Substitutions in an antibody Fv against TolA

The target is the cell envelope integrity protein TolA from an unclassified Mesorhizobium: MHWLMVALSLAVSLVTSDYAAGAESASKQKAATYLSDKLVGCWNIPVSDEFVITRVHISLNRDGSLAAPPKILNPATEPQGKRFNDSAVRAITRCAPFTGLAAYLDSYQVWREITVNFDARVMSSSTQQK

The starting Fv, with its heavy chain (HC) and light chain (LC) each numbered sequentially, is: VH: QVQLQESGPGLVKPSETLSLTCTVSGFSVSRSWWHWVRQAPGKGLEWLGVILGGGSSFYNTPFTSRLTISVDTSKNQFSLKLSSVTAADTAVYYCARFPPRGPHHWGQGTLVTVSS VL: EIVLTQSPDFQSVTPKEKVTITCRASQSVDNELHWYQQKPDQSPKLLIKHASTLESGIPSRFSGSGSGTDFTLTINSLEAEDAATYYCQQLENLPITFGQGTKLEIK

Modelled complex:
């Protein structure tokens, strides 16, 4: 079920209409996969009985460092939603710089600004890190 | 009023699969997070994992290769399967709910003994 | 993984005395620290939630304090029925963890 992992990163990938035909499209797809896999390992999931999706905009330098603070696109107003929002921002800041993006510099103009969905429903125990 | 009840065999042979079911009443299994916790005789509490009502699960690291937690919404139940058991898996098994607001809920527990 | 370390492991106590049990977290759990009582052959029973909030139906001789990494459960004027094992639990992050337990016995 690769679309569970793709749902975390796909908010960005599905916007393109290119169907991954060219070298730049393949490089973008690899960059998105790298970032998704990295962030899955960095996210400490809050304990809850509810589910909150946090959408975060990430601005990146060529070296994979943050060019600006992460921006929550759907900020929560309730305490449990805020816990999820904060956990997503902490995951990004904890794992930056994303140095593996150096392998995909030919697509930098695409991944310099990216949106990530933090969605615990797409996590599985095989992809979780401590 | 939420109630949880564990059921399943109390004796399991080594190398086989331990299988338990938690029946939930007073609340929809699809609308909460549901946990399994165990306690070996004379030992402390050990968290095994959680299933979010939609079928996604998260397992404690020592159990990732052997543990499956699943939900059956039609029966309002969630279940645990632990494969390749040994004597070290002998414990009282609890199902539980830990909402951020409101009371916590535990089943009464069921002893599972792993023995030849 | 957040490790919770309780102290003491065991304590023998005279009725009517004050009992203090501590729980230290290896990293901050904010106020997501909860206290349980467990008597032999029973399920754990929630006493204190969110570090200091007394659960409904729990006697007022129980209290909790602390935040972040250092937490305390206090029993003011111990009763015989309080002989049990006590656990702290953190719900800040998955995986959920418990302290190793503190067993209280009556002298």
């Amino acid at each position: 079920m690769h679309w569970l992992m793709v749902a975390l990163s796909l908010a960005v990938s599905l916007v393109t209409s290119d169907y991954a035909a060219g070298a730049e499209s393949a490089s973008k797809q690899k960059a998105a996969t790298y970032l998704s896999d990295k962030l899955v390992g960095c996210w400490n999931i809050p304990v809850s009985d509810e589910f909150v999706i946090t959408r975060v905009h990430i601005s990146l330098n060529r070296d994979g460092s943050l060019a600006a603070p992460p921006k929550i696109l759907n900020p929560a107003t309730e305490p449990q939603g805020k816990r999820f929002n904060d956990s997503a921002v902490r995951a990004i800041t904890r794992c930056a710089p994303f140095t593996g993006l150096a392998a995909y510099l030919d697509s930098y103009q695409v991944w310099r600004e990216i949106t990530v969905n933090f969605d615990a429903r797409v996590m599985s125990s095989s992809t979780q890190q401590k | 009023q939420v109630q949880l009840q564990e059921s399943g065999p109390g004796l399991v042979k080594p190398s086989e699969t331990l299988s338990l079911t938690c029946t939930v009443s007073g609340f929809s299994v699809s609308r909460s997070w549901w946990h399994w916790v165990r306690q070996a005789p004379g030992k402390g509490l050990e968290w095994l994992g959680v299933i979010l009502g939609g079928g996604s699960s998260f397992y404690n690291t020592p159990f990732t290769s052997r543990l499956t937690i699943s939900v059956d919404t039609s029966k309002n139940q969630f279940s645990l399967k632990l494969s390749s058991v040994t004597a070290a898996d002998t414990a009282v098994y609890y199902c539980a709910r830990f909402p951020p607001r409101g009371p916590h809920h535990w089943g009464q527990g069921t002893l599972v003994t792993v023995s030849s | 993984e957040i490790v919770l370390t309780q102290s003491p492991d065991f304590q023998s106590v005279t009725p009517k005395e004050k009992v203090t049990i501590t729980c230290r977290a290896s990293q901050s759990v904010d106020n997501e620290l909860h206290w349980y009582q467990q008597k032999p052959d029973q399920s754990p029973k929630l006493l204190i939630k969110h570090a200091s909030t007394l659960e409904s139906g729990i006697p007022s001789r129980f209290s909790g304090s602390g935040s972040g990494t250092d937490f305390t459960l206090t029993i003011n004027s111990l009763e015989a029925e309080d002989a049990a094992t006590y656990y702290c639990q953190q719900l800040e992050n998955l995986p959920i963890t418990f302290g190793q337990g503190t067993k209280l016995e009556i002298k």

All structures here, and all verdicts on whether binding improves, declines or holds, are computed rather than measured.

1. Q: HC P99 in CDR-H3 only grazes target D49. Is my colleague right that HC P99→N binds more poorly than its parent, the starting design? A: Yes, predicted binding is far poorer, and the parent stays. No reliable binding pose emerges. So slight a contact cannot explain the loss, but the rigid proline may help shape the loop.

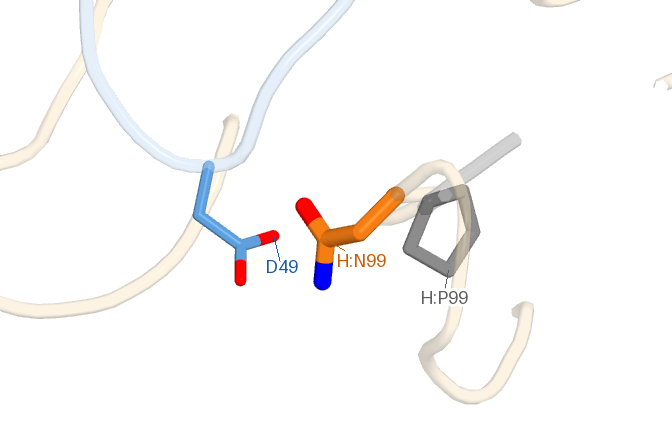
HC P99→N is shown beside target D49, with the old side chain gray, the new one orange and target residues blue. Each close-up shows one of several predicted models, with close polar atoms joined by dashes; the text follows the consensus of the predictions, so the two can differ.

2. Q: LC L94 in CDR-L3 rests against target I45 and V47 and shares a backbone hydrogen bond with I45. Does LC L94→R push affinity up or down? A: Predicted affinity goes far down, and the substitution is dropped. The variant finds no dependable placement, probably because a charged side chain suits this hydrophobic patch poorly.

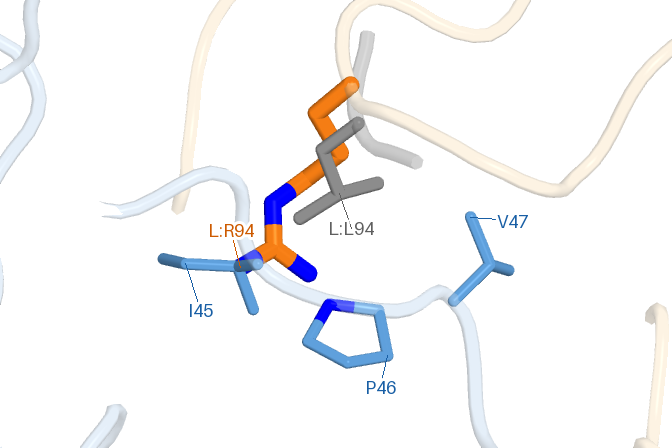
LC L94→R is overlaid on the parent's pose near target I45, P46 and V47.

3. Q: HC F58 in CDR-H2 lies against target Q128. How would HC F58→G change engagement with the target? A: It greatly weakens predicted engagement, so the parent is kept. The modelled complex is too uncertain to read. Glycine removes the ring's packing surface and frees the backbone, and either effect could matter.

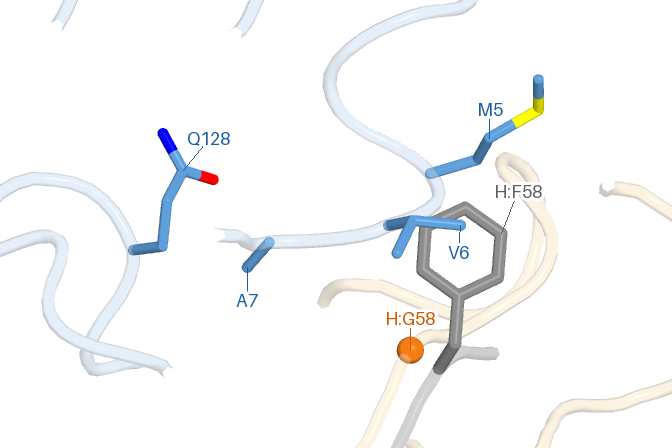
HC F58→G is shown with target M5, V6, A7 and Q128.

4. Q: HC R31 in CDR-H1 brushes target D49. In CDR-L3, LC E92 forms a salt bridge with target R83 and hydrogen-bonds through its backbone to target V47 and R83, while LC N93 touches target N44. Does HC R31→K/LC E92→R/LC N93→S gain or lose affinity? A: It loses predicted affinity and is set aside. HC K31 and LC S93 keep the old contacts, but LC R92 loses the bond to target V47, and HC W33 parts from target E50. Repulsion between LC R92 and nearby target R83 and R90 is a plausible cause, though the substitution is not tested alone.

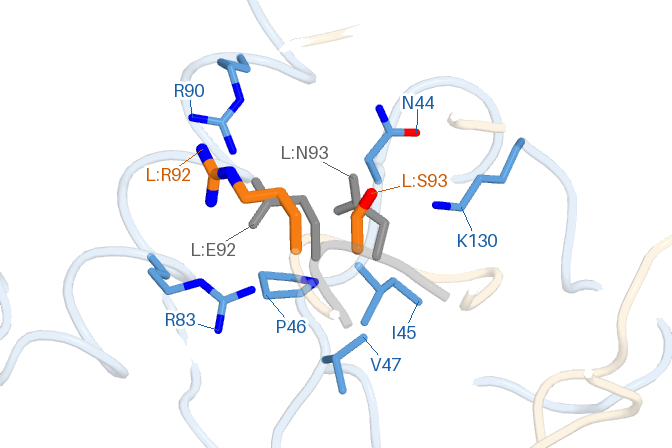
LC E92→R/LC N93→S is shown with target N44, V47, R83 and R90.

5. Q: In CDR-H2, HC S56 touches target R121 and hydrogen-bonds to its backbone, and HC F58 meets target Q128. HC P100 in CDR-H3 sits against target S48, D49 and Q80. Is HC S56→D/HC F58→R/HC P100→G a better binder than the parent? A: No, it is predicted to be far poorer and is discarded. With no trustworthy pose, the cause stays open: new charges and a lost ring may disturb CDR-H2, or glycine may loosen CDR-H3.

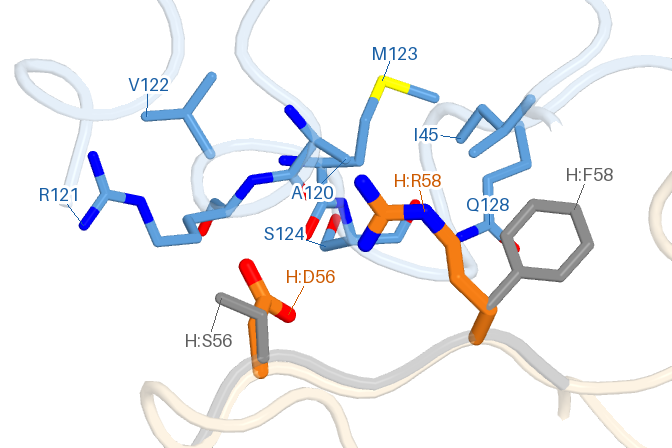
HC S56→D/HC F58→R is overlaid on the parent's pose near target A120, R121 and Q128.

6. Q: HC W33 in CDR-H1 contacts target V47, S48, D49, E50 and F84 and hydrogen-bonds to the E50 backbone. LC E92 pairs with target R83, and LC N93 touches target N44. Is it true that HC W33→R/LC E92→Y/LC N93→Y binds more poorly? A: No, predicted binding is comparable, and the parent stays. The pose shifts, and HC R33 replaces HC R97 in a salt bridge with target D49. LC Y92 leans on target R83, LC Y93 on target N44 and I45, and CDR-H2 gains packing on target E50 and F51. These gains may offset the lost tryptophan contacts and the lost bond from HC S56 to target R121.

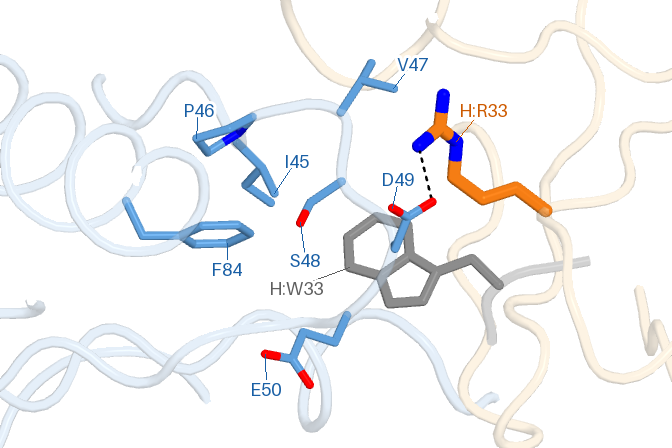
HC W33→R is shown with target V47, S48, D49, E50 and F84.

7. Q: HC P99 skims target D49, LC E92 pairs with target R83, and LC I96 in CDR-L3 presses on target V47. Does HC P99→V/LC E92→T/LC I96→Q move affinity up or down? A: Sharply down, in the prediction, and none of it is kept. No convincing complex forms. Losing the proline or placing a polar glutamine against valine could be responsible, but the effects cannot be separated.

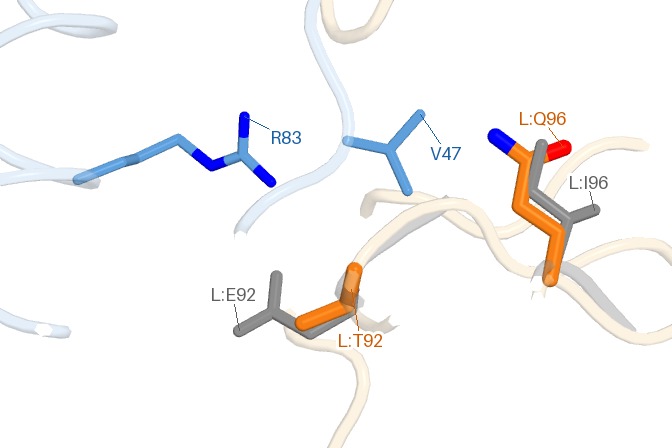
LC E92→T/LC I96→Q is overlaid on the parent's pose near target V47 and R83.

8. Q: HC R31 lightly touches target D49, HC P100 meets target S48, D49 and Q80, and LC L94 covers target I45 and V47. How would HC R31→Y/HC P100→R/LC L94→Y change engagement? A: Predicted engagement becomes much weaker, so the parent remains. The pose is unresolved. Larger side chains at HC 100 and LC 94 may crowd the interface, though no single substitution can be blamed.

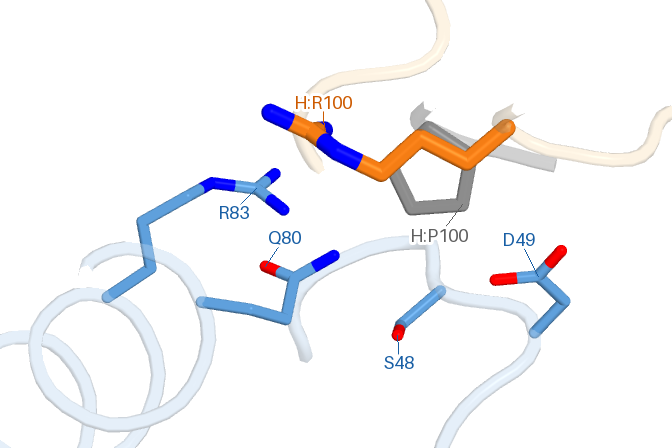
HC P100→R is shown with target S48, D49, Q80 and R83.

9. Q: HC P100 lies against target S48, D49 and Q80. Does HC P100→H gain or lose affinity? A: It gains predicted affinity and becomes the parent. HC H100 touches and hydrogen-bonds to target Q80, and its backbone bonds to target D49. Elsewhere, HC W33 reaches target F51, HC L52 reaches target R121, and HC S56 bonds to the target V122 backbone. Histidine probably suits this polar patch because it offers hydrogen-bond donors, which proline lacks.

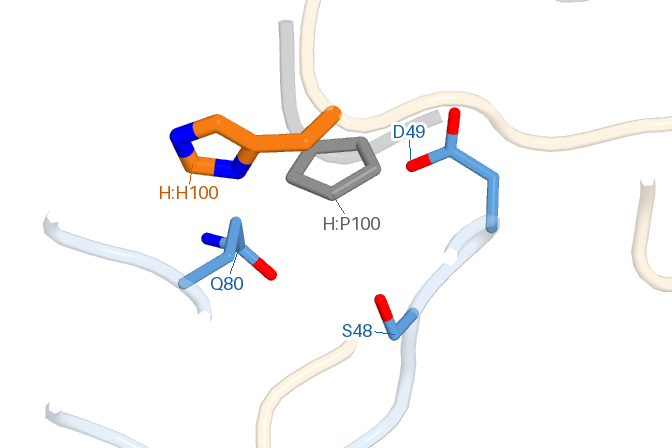
HC P100→H is shown with target S48, D49 and Q80.

10. Q: LC E92 has its salt bridge to target R83, and its backbone bonds to target V47 and R83. Is LC E92→I a better binder than the parent? A: No, it is predicted to be poorer and is dropped. LC I92 keeps the bond to target V47 but merely rests against R83, which now pairs with LC E32. HC S57 and HC Y59 lose their hold on target S125 and Q128. The lost hydrogen bonds may matter more than the charge, since a salt bridge survives.

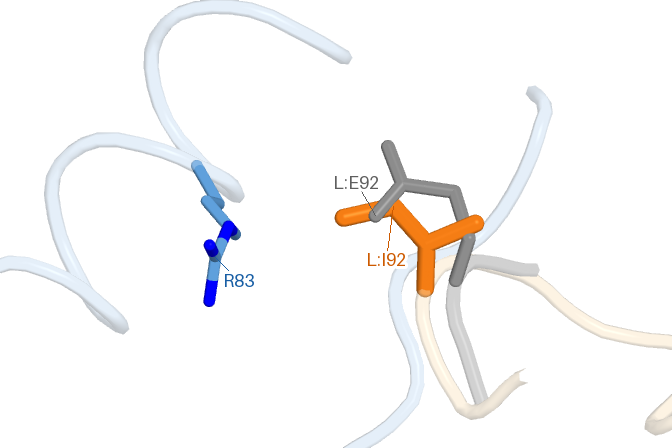
LC E92→I is shown with target R83.

11. Q: HC L52 in CDR-H2 nestles against target F51, A120 and R121, HC H100 bonds to target D49 and Q80, and LC I96 touches target V47. Does HC L52→F/HC H100→Y/LC I96→M push affinity up or down? A: Computed affinity falls steeply, and the parent stands. No pose is credible. The larger rings may overfill their sites, but any of the substitutions could contribute.

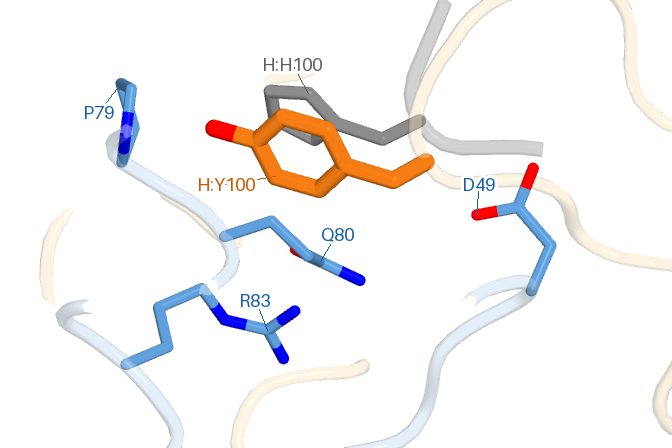
HC H100→Y is shown with target D49, P79, Q80 and R83.

12. Q: HC L52 contacts target F51, A120 and R121. How would HC L52→H alone change engagement? A: It severely weakens predicted engagement, so leucine stays. The Fv cannot be placed with any certainty. A flat, polar ring is probably a poor replacement for leucine against nonpolar target F51 and A120.

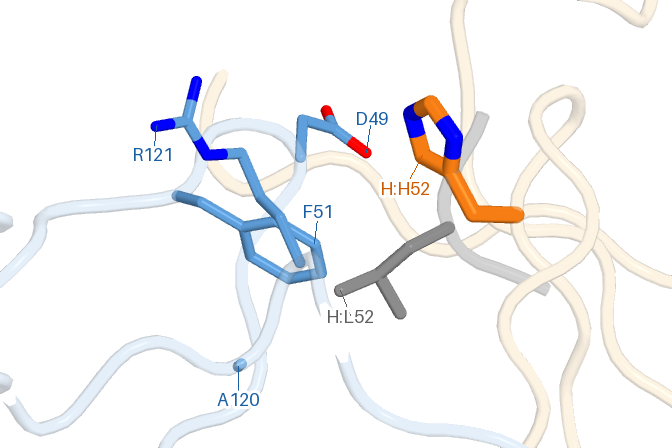
HC L52→H is shown with target D49, F51, A120 and R121.

13. Q: In the current parent, HC F58 touches target I45, A120, M123 and Q128. Does HC F58→Y gain or lose affinity? A: It gains predicted affinity and is the new parent. HC Y58 still lies against target I45 and A120 and adds a hydrogen bond to the A120 backbone. Keeping the ring while adding a hydroxyl appears to outweigh the contacts CDR-H2 gives up at target M123, S125 and Q128.

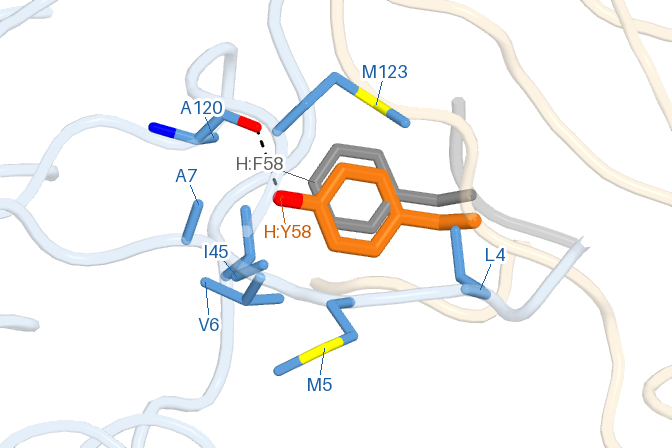
HC F58→Y is shown with target I45, A120 and M123.

14. Q: HC W33 now contacts target V47, S48, D49, F51 and F84 and bonds to the target E50 backbone. Is HC W33→Y a better binder than the parent? A: No, it is predicted to be far poorer, and tryptophan stays. No reliable pose is found. Tyrosine probably cannot reproduce the indole's broad packing and hydrogen-bond geometry, and it cannot offer the salt bridge that arginine makes in variant 6.

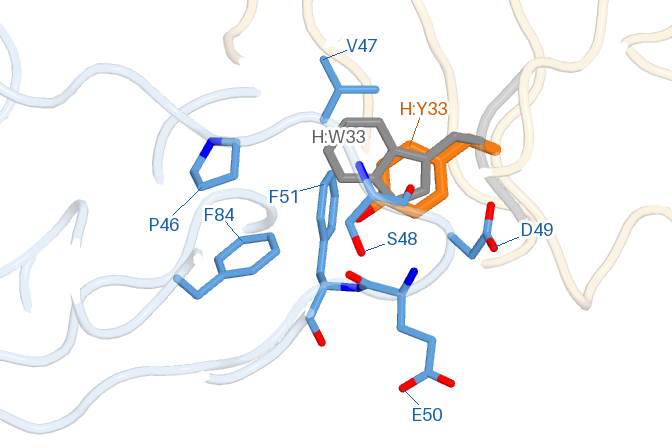
HC W33→Y is shown with target V47, D49, E50, F51 and F84.

15. Q: HC R31 grazes target D49 and F51, LC E92 bonds to target V47 and pairs with R83, and LC I96 touches target V47. Is my colleague right that HC R31→K/LC E92→Y/LC I96→V binds more poorly? A: No, it is predicted to bind more strongly, and all three substitutions are kept. HC K31 and LC V96 preserve the old contacts, and LC Y92 retains the backbone bonds without the salt bridge. HC S57 and HC Y59 regain target S125, while HC H100 loses its hydrogen bond to target Q80. The Fv may seat better overall, but the local contacts do not explain the gain, and no substitution can be credited alone.

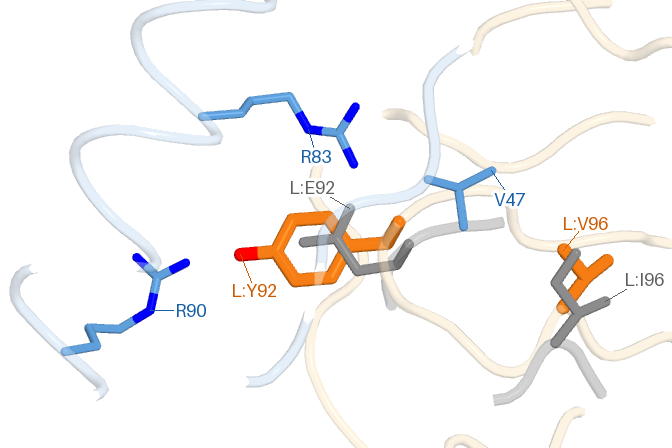
LC E92→Y/LC I96→V is shown with target V47, R83 and R90.

The best design is variant 15, which carries HC R31→K/HC F58→Y/HC P100→H/LC E92→Y/LC I96→V and is predicted to bind far better than the start: VH: QVQLQESGPGLVKPSETLSLTCTVSGFSVSKSWWHWVRQAPGKGLEWLGVILGGGSSYYNTPFTSRLTISVDTSKNQFSLKLSSVTAADTAVYYCARFPHRGPHHWGQGTLVTVSS VL: EIVLTQSPDFQSVTPKEKVTITCRASQSVDNELHWYQQKPDQSPKLLIKHASTLESGIPSRFSGSGSGTDFTLTINSLEAEDAATYYCQQLYNLPVTFGQGTKLEIK

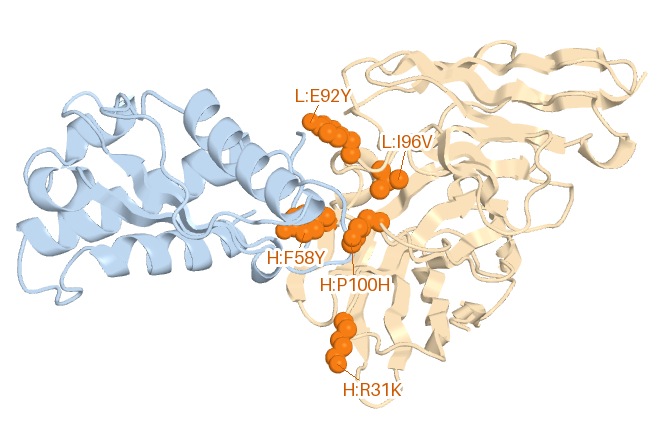
The whole final complex is shown with the target pale blue, the binder pale orange and the side chains that differ from the start as orange spheres.

The predictions favor a binder that grips target N44 to F51 with both chains. Tryptophan at HC 33 supplies broad packing, while leucine at LC 94 and valine or isoleucine at LC 96 cover the hydrophobic patch at target I45 and V47. Histidine at HC 100 hydrogen-bonds to target D49 and E50 in the final design, next to a retained proline at HC 99, and HC R97 and HC R101 pair with target D49 and E78. Around target A120 to S125, the predictions favor leucine at HC 52, tyrosine at HC 58 and the hydrogen bonds of HC S56 and HC S57. At LC 92, glutamate or tyrosine serves, and the backbone bonds to target V47 and R83 seem more important than a negative charge.

The predictions disfavor arginine at LC 94, histidine at HC 52, tyrosine at HC 33, isoleucine at LC 92, and loss of the HC 58 ring or the HC 99 proline. Less certainly, because the evidence comes from combined substitutions, they argue against positive charge beside target R83 and R90, a polar residue at LC 96, and side chains larger than histidine at HC 100.